Side-chain edits in a minibinder against a Pseudomonadota toxin

The target was a toxin from Pseudomonadota, or possibly one domain of it.

Target sequence: MKKLSLRITKVADQDLDDLYTEGFTTWGEAQADRYYDGLLERFERICEHPKMYPAVDDIREGYRRSVYEKHAIYYVVEGEAVEIRAVVKYQDVGSRL

Starting minibinder: DPNEVYYAEAYAKEYEKAKAKTEEIARKHPGDKTLVRLAERLWVGWIKLYKLLKRNQDELEAANQ

The two are predicted to dock like this:
Amino acid sequence: MKKLSLRITKVADQDLDDLYTEGFTTWGEAQADRYYDGLLERFERICEHPKMYPAVDDIREGYRRSVYEKHAIYYVVEGEAVEIRAVVKYQDVGSRL
Amino acid sequence: DPNEVYYAEAYAKEYEKAKAKTEEIARKHPGDKTLVRLAERLWVGWIKLYKLLKRNQDELEAANQ
């Protein structure tokens, strides 16, 4: 019903810096900017519909996963907040958790 | 703490630190245009995330009034 508040962990914030840096150095500024903007739009979607994306309790209790392009966004719903816990390359999901 | 989180207000403080760091990188490495540009774009990214956190917080507060 209500849109939840957004929080981001220090780890997830660093993940955003890392993914932007990789995109910038690999694909260039325009592509990296577009990808980052879309990722933030996905965060907004998660806050609007926090249970729309699958729970992944088998990976980590209480976690949900939203896959955006080549990254998995791991988050939890705690009270009236969404906390973004990690943003990792899709194929690396097990090692980051 | 791996679960340390940023609220909009806490992120604003980190955003100011990031701005200072971006300016320092540009000052210390003026000949490395790629590094300076990357630092600028990372700071723009921080601005975008701050605005999202702030807008989300403002919308929640308005809904609760």

All structures and changes in binding described here were predicted by computation, not measured.

The first mutant of the binder, L38→W/R41→F, was predicted to bind worse than the start, which remained the running best. Both positions lie in the binder's second helix. L38 had rested against target Y20, T21 and F24; tryptophan added a hydrogen bond to T21 but left Y20. R41 had formed salt bridges with target E29 and D33, and phenylalanine preserved much of its packing without those bridges. The missing charge was a plausible cost, although the two edits were not separated.

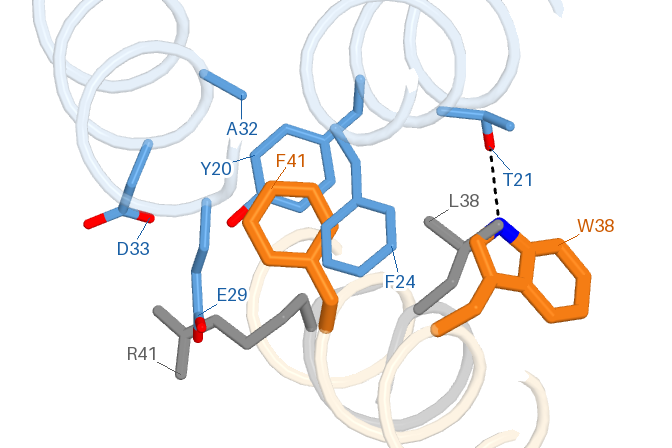
L38→W/R41→F, with old side chains in gray, new ones in orange, and target Y20, T21, F24, E29, A32 and D33 in blue. The close-ups each come from a single predicted structure, whose polar contacts are dashed; some don't hold up in repeat predictions, and the text doesn't count them.

Y6→V/L42→Y was far inferior by the score. Y6, in the binder's N-terminal loop, had paired its backbone with target I8 and laid its ring against I8, K10 and D13, while L42 in the second helix met target D17 and Y20. The mutant could not be placed reliably on the target, so lost packing at position 6 and crowding at 42 were only possible explanations.

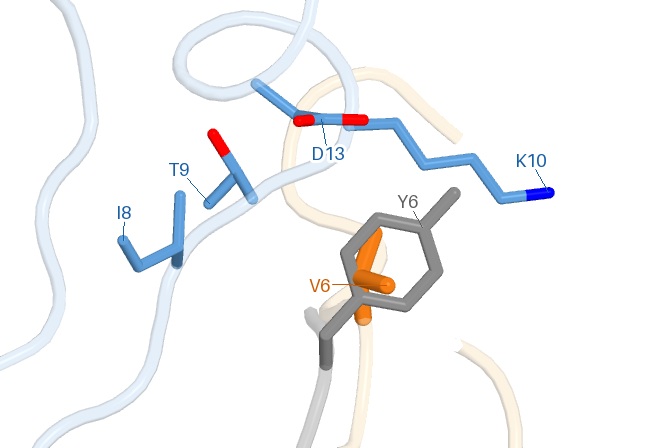
Y6→V beside target I8, T9, K10 and D13.

With L52→D/L53→V, the modelled interaction became much weaker. Both second-helix leucines had touched target L6, and L52 also reached target L40 and E44. No dependable arrangement emerged for the mutant. Aspartate would bring a negative charge to a greasy patch beside a glutamate, and valine is shorter and less suited to a helix, so either edit could have contributed.

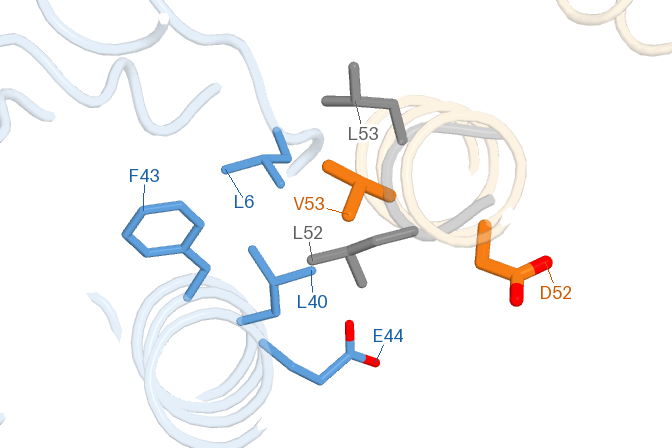
L52→D/L53→V overlaid on the earlier design's pose, with target L6, L40, F43 and E44.

The single loop edit Y7→D was predicted to bind far better and became the running best. Tyrosine and aspartate both lay against target R7. A negative side chain probably suited that positive neighbor, though no salt bridge appeared and the local contacts did not explain the size of the gain. Farther away, binder L60 picked up contacts with target K2 and E80.

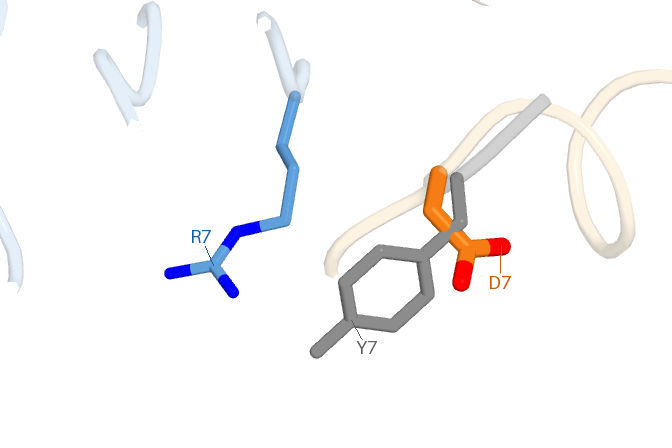
Y7→D next to target R7.

R41→V/L52→Q, made with D7 in place, was expected to hurt binding greatly. Valine could not reproduce the arginine's bridges to target E29 and D33, and glutamine put a polar group where leucine had met target L6, L40, F43 and E44. These were likely liabilities, but the mutant's position on the target was too uncertain to show new contacts.

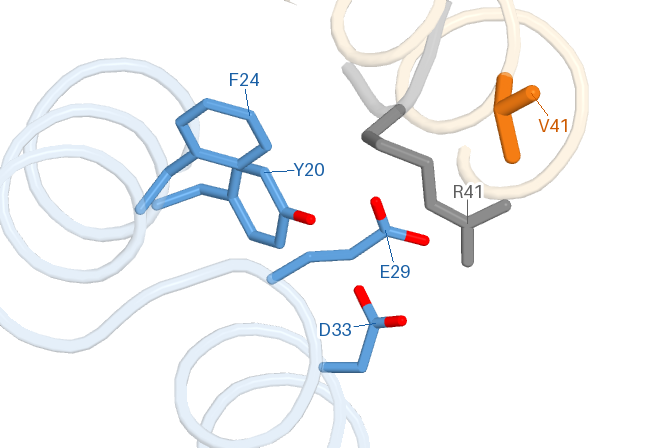
R41→V superimposed on the earlier design's pose, near target Y20, F24, E29 and D33.

L38→Q/N64→K also fell far below the running best by the score. Glutamine at 38 touched target F24 and T25, giving up the leucine's contacts with Y20 and T21. Near the binder's C-terminus, N64 had hydrogen-bonded to target K2 and E80, whereas lysine found no lasting partner. Both the reduced nonpolar packing and the lost hydrogen bonds may have mattered.

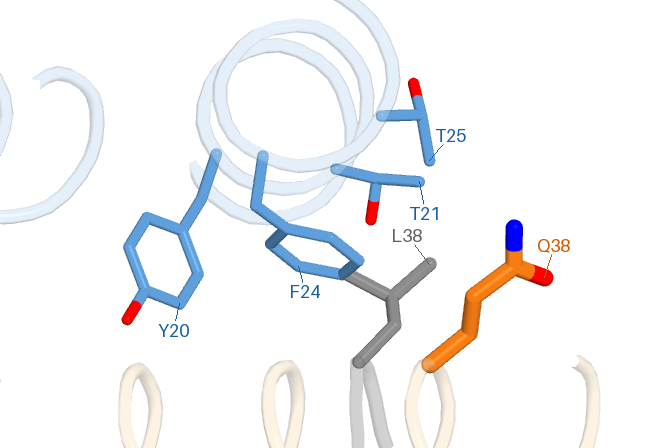
L38→Q among target Y20, T21, F24 and T25.

For V5→F/R41→I, predicted binding was worse. In the loop, V5 had touched target R7 and E83, and phenylalanine retained only R7. Isoleucine at 41 lay against target Y20, F24 and E29 but made no salt bridges. As in the first mutant, this suggested that nonpolar contact was a poor substitute for the arginine's charge, though the loop edit could have shared the blame.

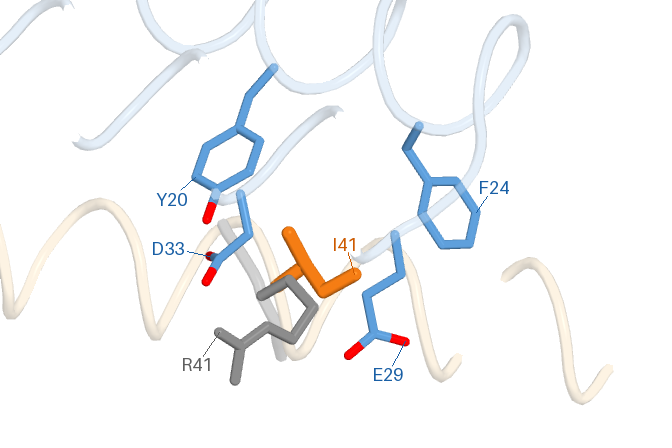
R41→I facing target Y20, F24, E29 and D33.

T34→L/N56→L strengthened the modelled interaction, and both second-helix edits joined D7 in the running best. Position 34 only grazed target F24 before and after. N56 had contacted target K3 and S5 and hydrogen-bonded to E44; leucine instead nestled against target K3, L6, E44 and C47. Added hydrophobic packing at 56 seemed the likelier source of the gain, but neither edit was tried alone.

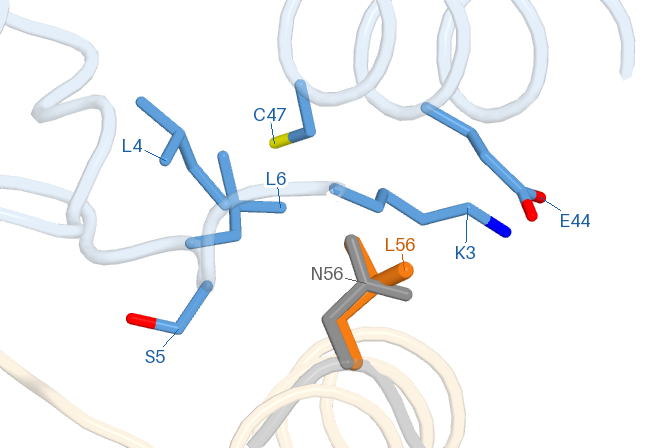
N56→L with target K3, L4, S5, L6, E44 and C47.

L49→Y/L60→N was predicted to bind much worse than this new running best. Midway along the second helix, L49 had touched target I8, and tyrosine extended to target L6, L16, L40 and F43 as well. Asparagine at 60 exchanged packing against target K2 and E80 for a hydrogen bond to the K3 backbone. Touching more residues need not mean a better fit: the tyrosine may have crowded the hydrophobic patch or buried its hydroxyl, and losing L60 may also have been costly.

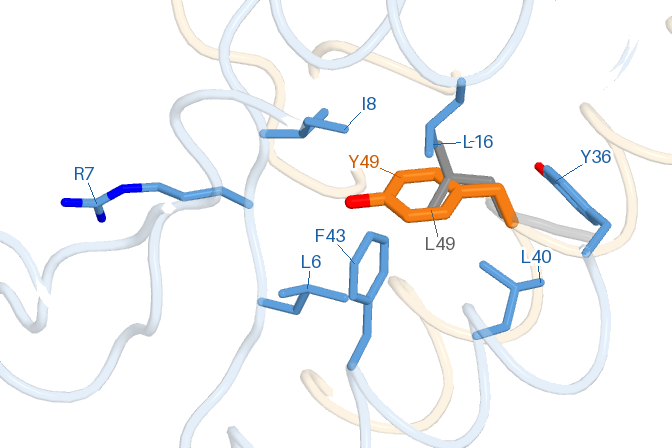
L49→Y amid target L6, I8, L16, L40 and F43.

E4→W/K48→R was inferior by the score. Loop position 4 kept its backbone hydrogen bond to target K10, which needs no particular side chain. In the second helix, arginine at 48 preserved the lysine's salt bridge to target D37 but lost its contact with Y36. That loss, or a large tryptophan with no new partner, might account for the decline.

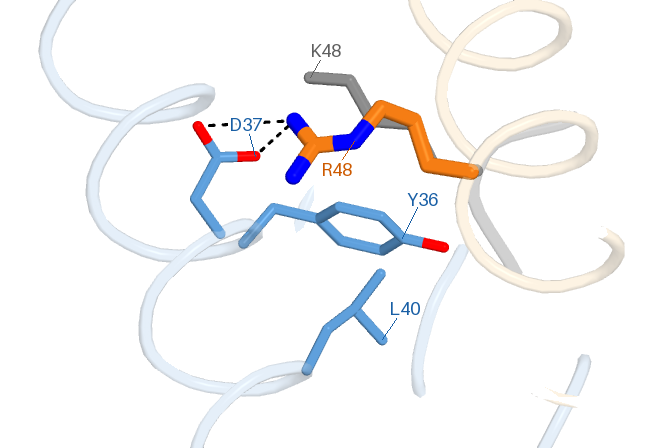
K48→R near target Y36, D37 and L40.

The modelled interaction weakened sharply with K21→L/R55→Y. K21, in the first helix, had hydrogen-bonded to target Q14, and leucine made no persistent contact. R55, in the second, had formed a salt bridge with target E44 while sitting near the like-charged K3; tyrosine merely brushed both. Any relief from repulsion was apparently outweighed by the lost polar interactions.

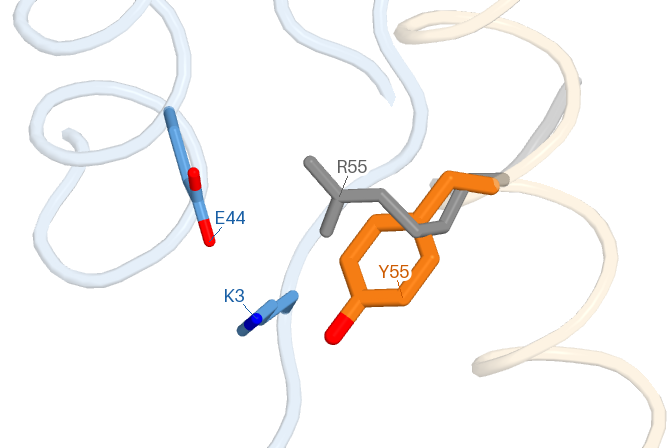
R55→Y alongside target K3 and E44.

Y6→W/L42→K left predicted binding about the same and was not carried forward. Tryptophan kept the backbone pairing with target I8, while its ring met target K10 and D13 instead of I8 and K10. Lysine at 42 retained contact with target D17 and Y20, adding a salt bridge to D17 and a hydrogen bond to T21. Losses elsewhere, including binder K48's contact with target Y36, may have offset these additions.

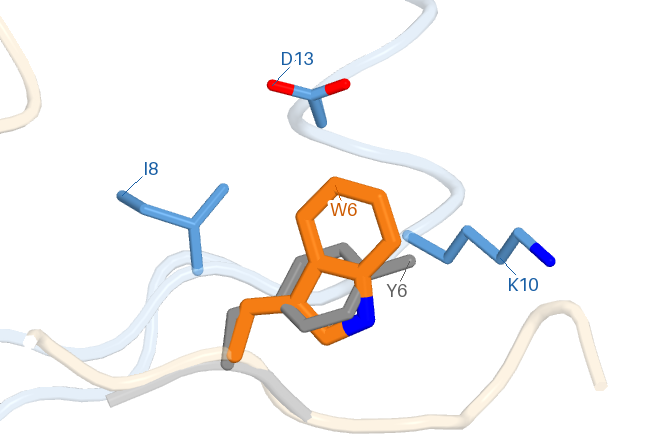
Y6→W beside target I8, K10 and D13.

Y15→V/W46→K was expected to help, and both edits entered the running best. Position 15, in the first helix, had no regular contact with the target in either form. W46, in the second helix, had only skimmed target Y36 in the preceding running best, whereas lysine formed salt bridges with target D13 and D17. Matching that acidic pair was the most plausible explanation, although an indirect effect of V15 could not be excluded.

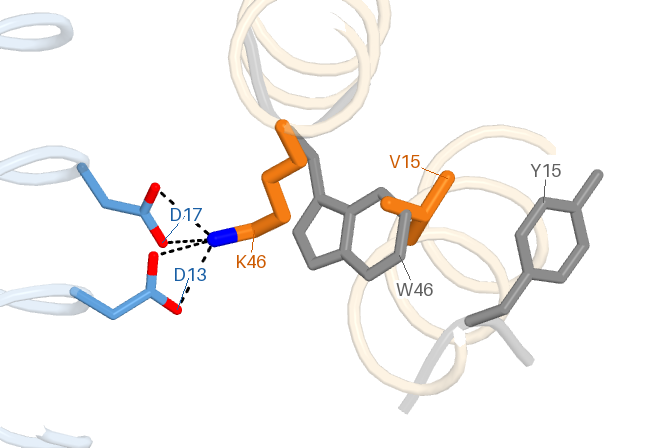
Y15→V/W46→K with target D13 and D17.

R41→Y/L53→W was predicted to bind worse. Tyrosine lay against target Y20 and F24 and hydrogen-bonded to E29, but the bridges to target E29 and D33 were gone. Tryptophan at 53 shifted its packing from target L6 to I8 and hydrogen-bonded to the L6 backbone. Meanwhile, the binder's loop lost side-chain contacts with target R7 and I8, so a disturbed loop may have compounded the missing charge.

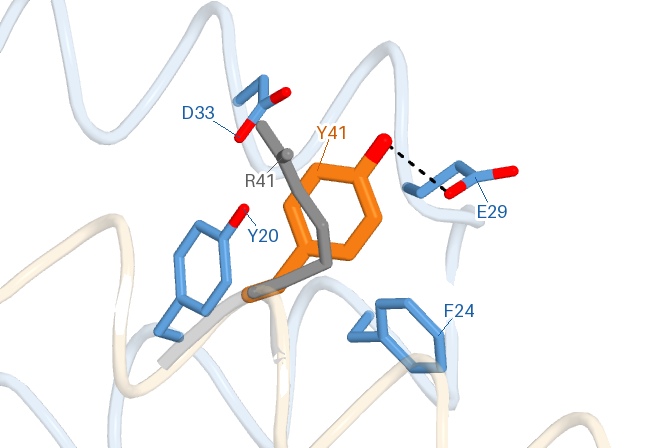
R41→Y facing target Y20, F24, E29 and D33.

L56→F was roughly level by the score, and leucine stayed in the running best. Both side chains touched target K3 and C47, with phenylalanine reaching target E44 in place of L6. The site appeared to accept a larger hydrophobic group without rewarding it.

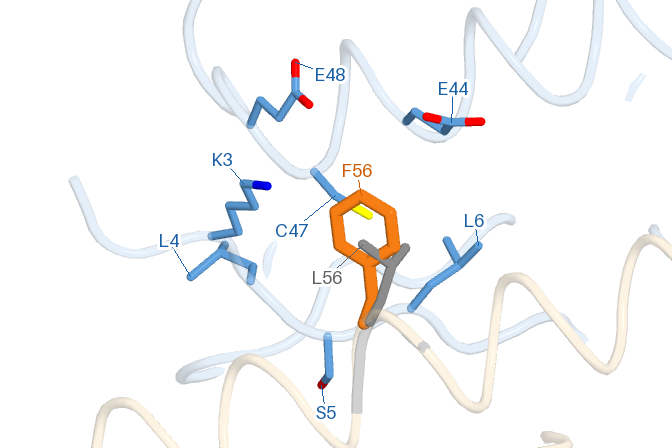
L56→F among target K3, L6, E44, C47 and their neighbors.

K48→D/R55→D was expected to hurt binding severely. K48 had formed a salt bridge with target D37, and R55 another with target E44. The mutant had no trustworthy placement, but reversing both charges would turn those attractions into repulsions, a likely reason for the drop.

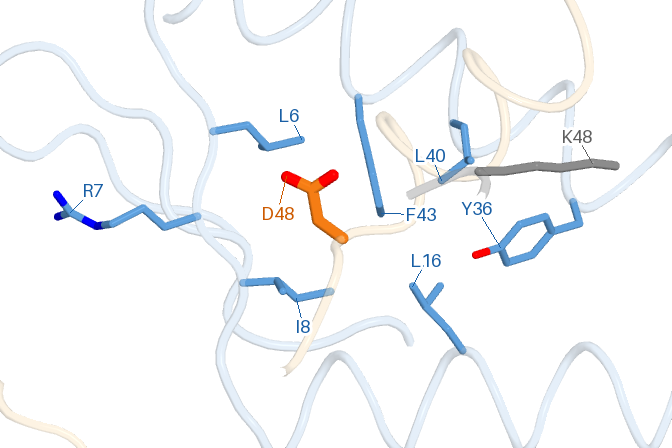
K48→D overlaid on the earlier design's pose, with target residues including I8, Y36, L40 and F43.

The best design overall carried Y7→D/Y15→V/T34→L/W46→K/N56→L. It was predicted to bind far better than the start, and its interface was modelled with confidence.

Final sequence: DPNEVYDAEAYAKEVEKAKAKTEEIARKHPGDKLLVRLAERLWVGKIKLYKLLKRLQDELEAANQ

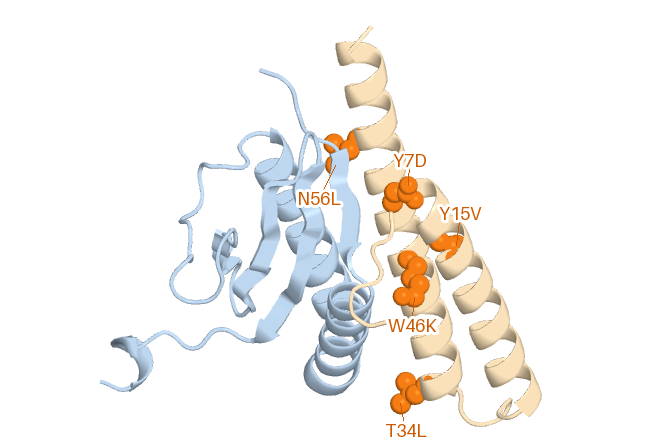
The whole final complex, with the target in pale blue, the binder in pale orange and side chains that differ from the start as orange spheres.

Against this target, the predictions favored a second helix that presented positive side chains to acidic residues: binder R41 to target E29 and D33, K46 to target D13 and D17, K48 to target D37, and R55 to target E44. Among these charges they favored leucine-sized hydrophobic groups, with binder L38 against target Y20 and F24, and binder L49, L52, L53 and L56 across target L6, I8, L40 and C47. In the loop, the preferred design paired the backbones of positions 4 and 6 with target K10 and I8, and placed aspartate at 7 beside target R7, the only gain traced to a single edit.

The predictions disfavored mutants that removed or reversed the helix's positive interface charges, put polar groups at 38, 49, 52 or 60, or shrank the aromatic residue at 6. Larger aromatic side chains at 38, 49, 53 and 56 brought no predicted advantage. Because most of these edits came in pairs, the overall pattern was better supported than the contribution of any one position.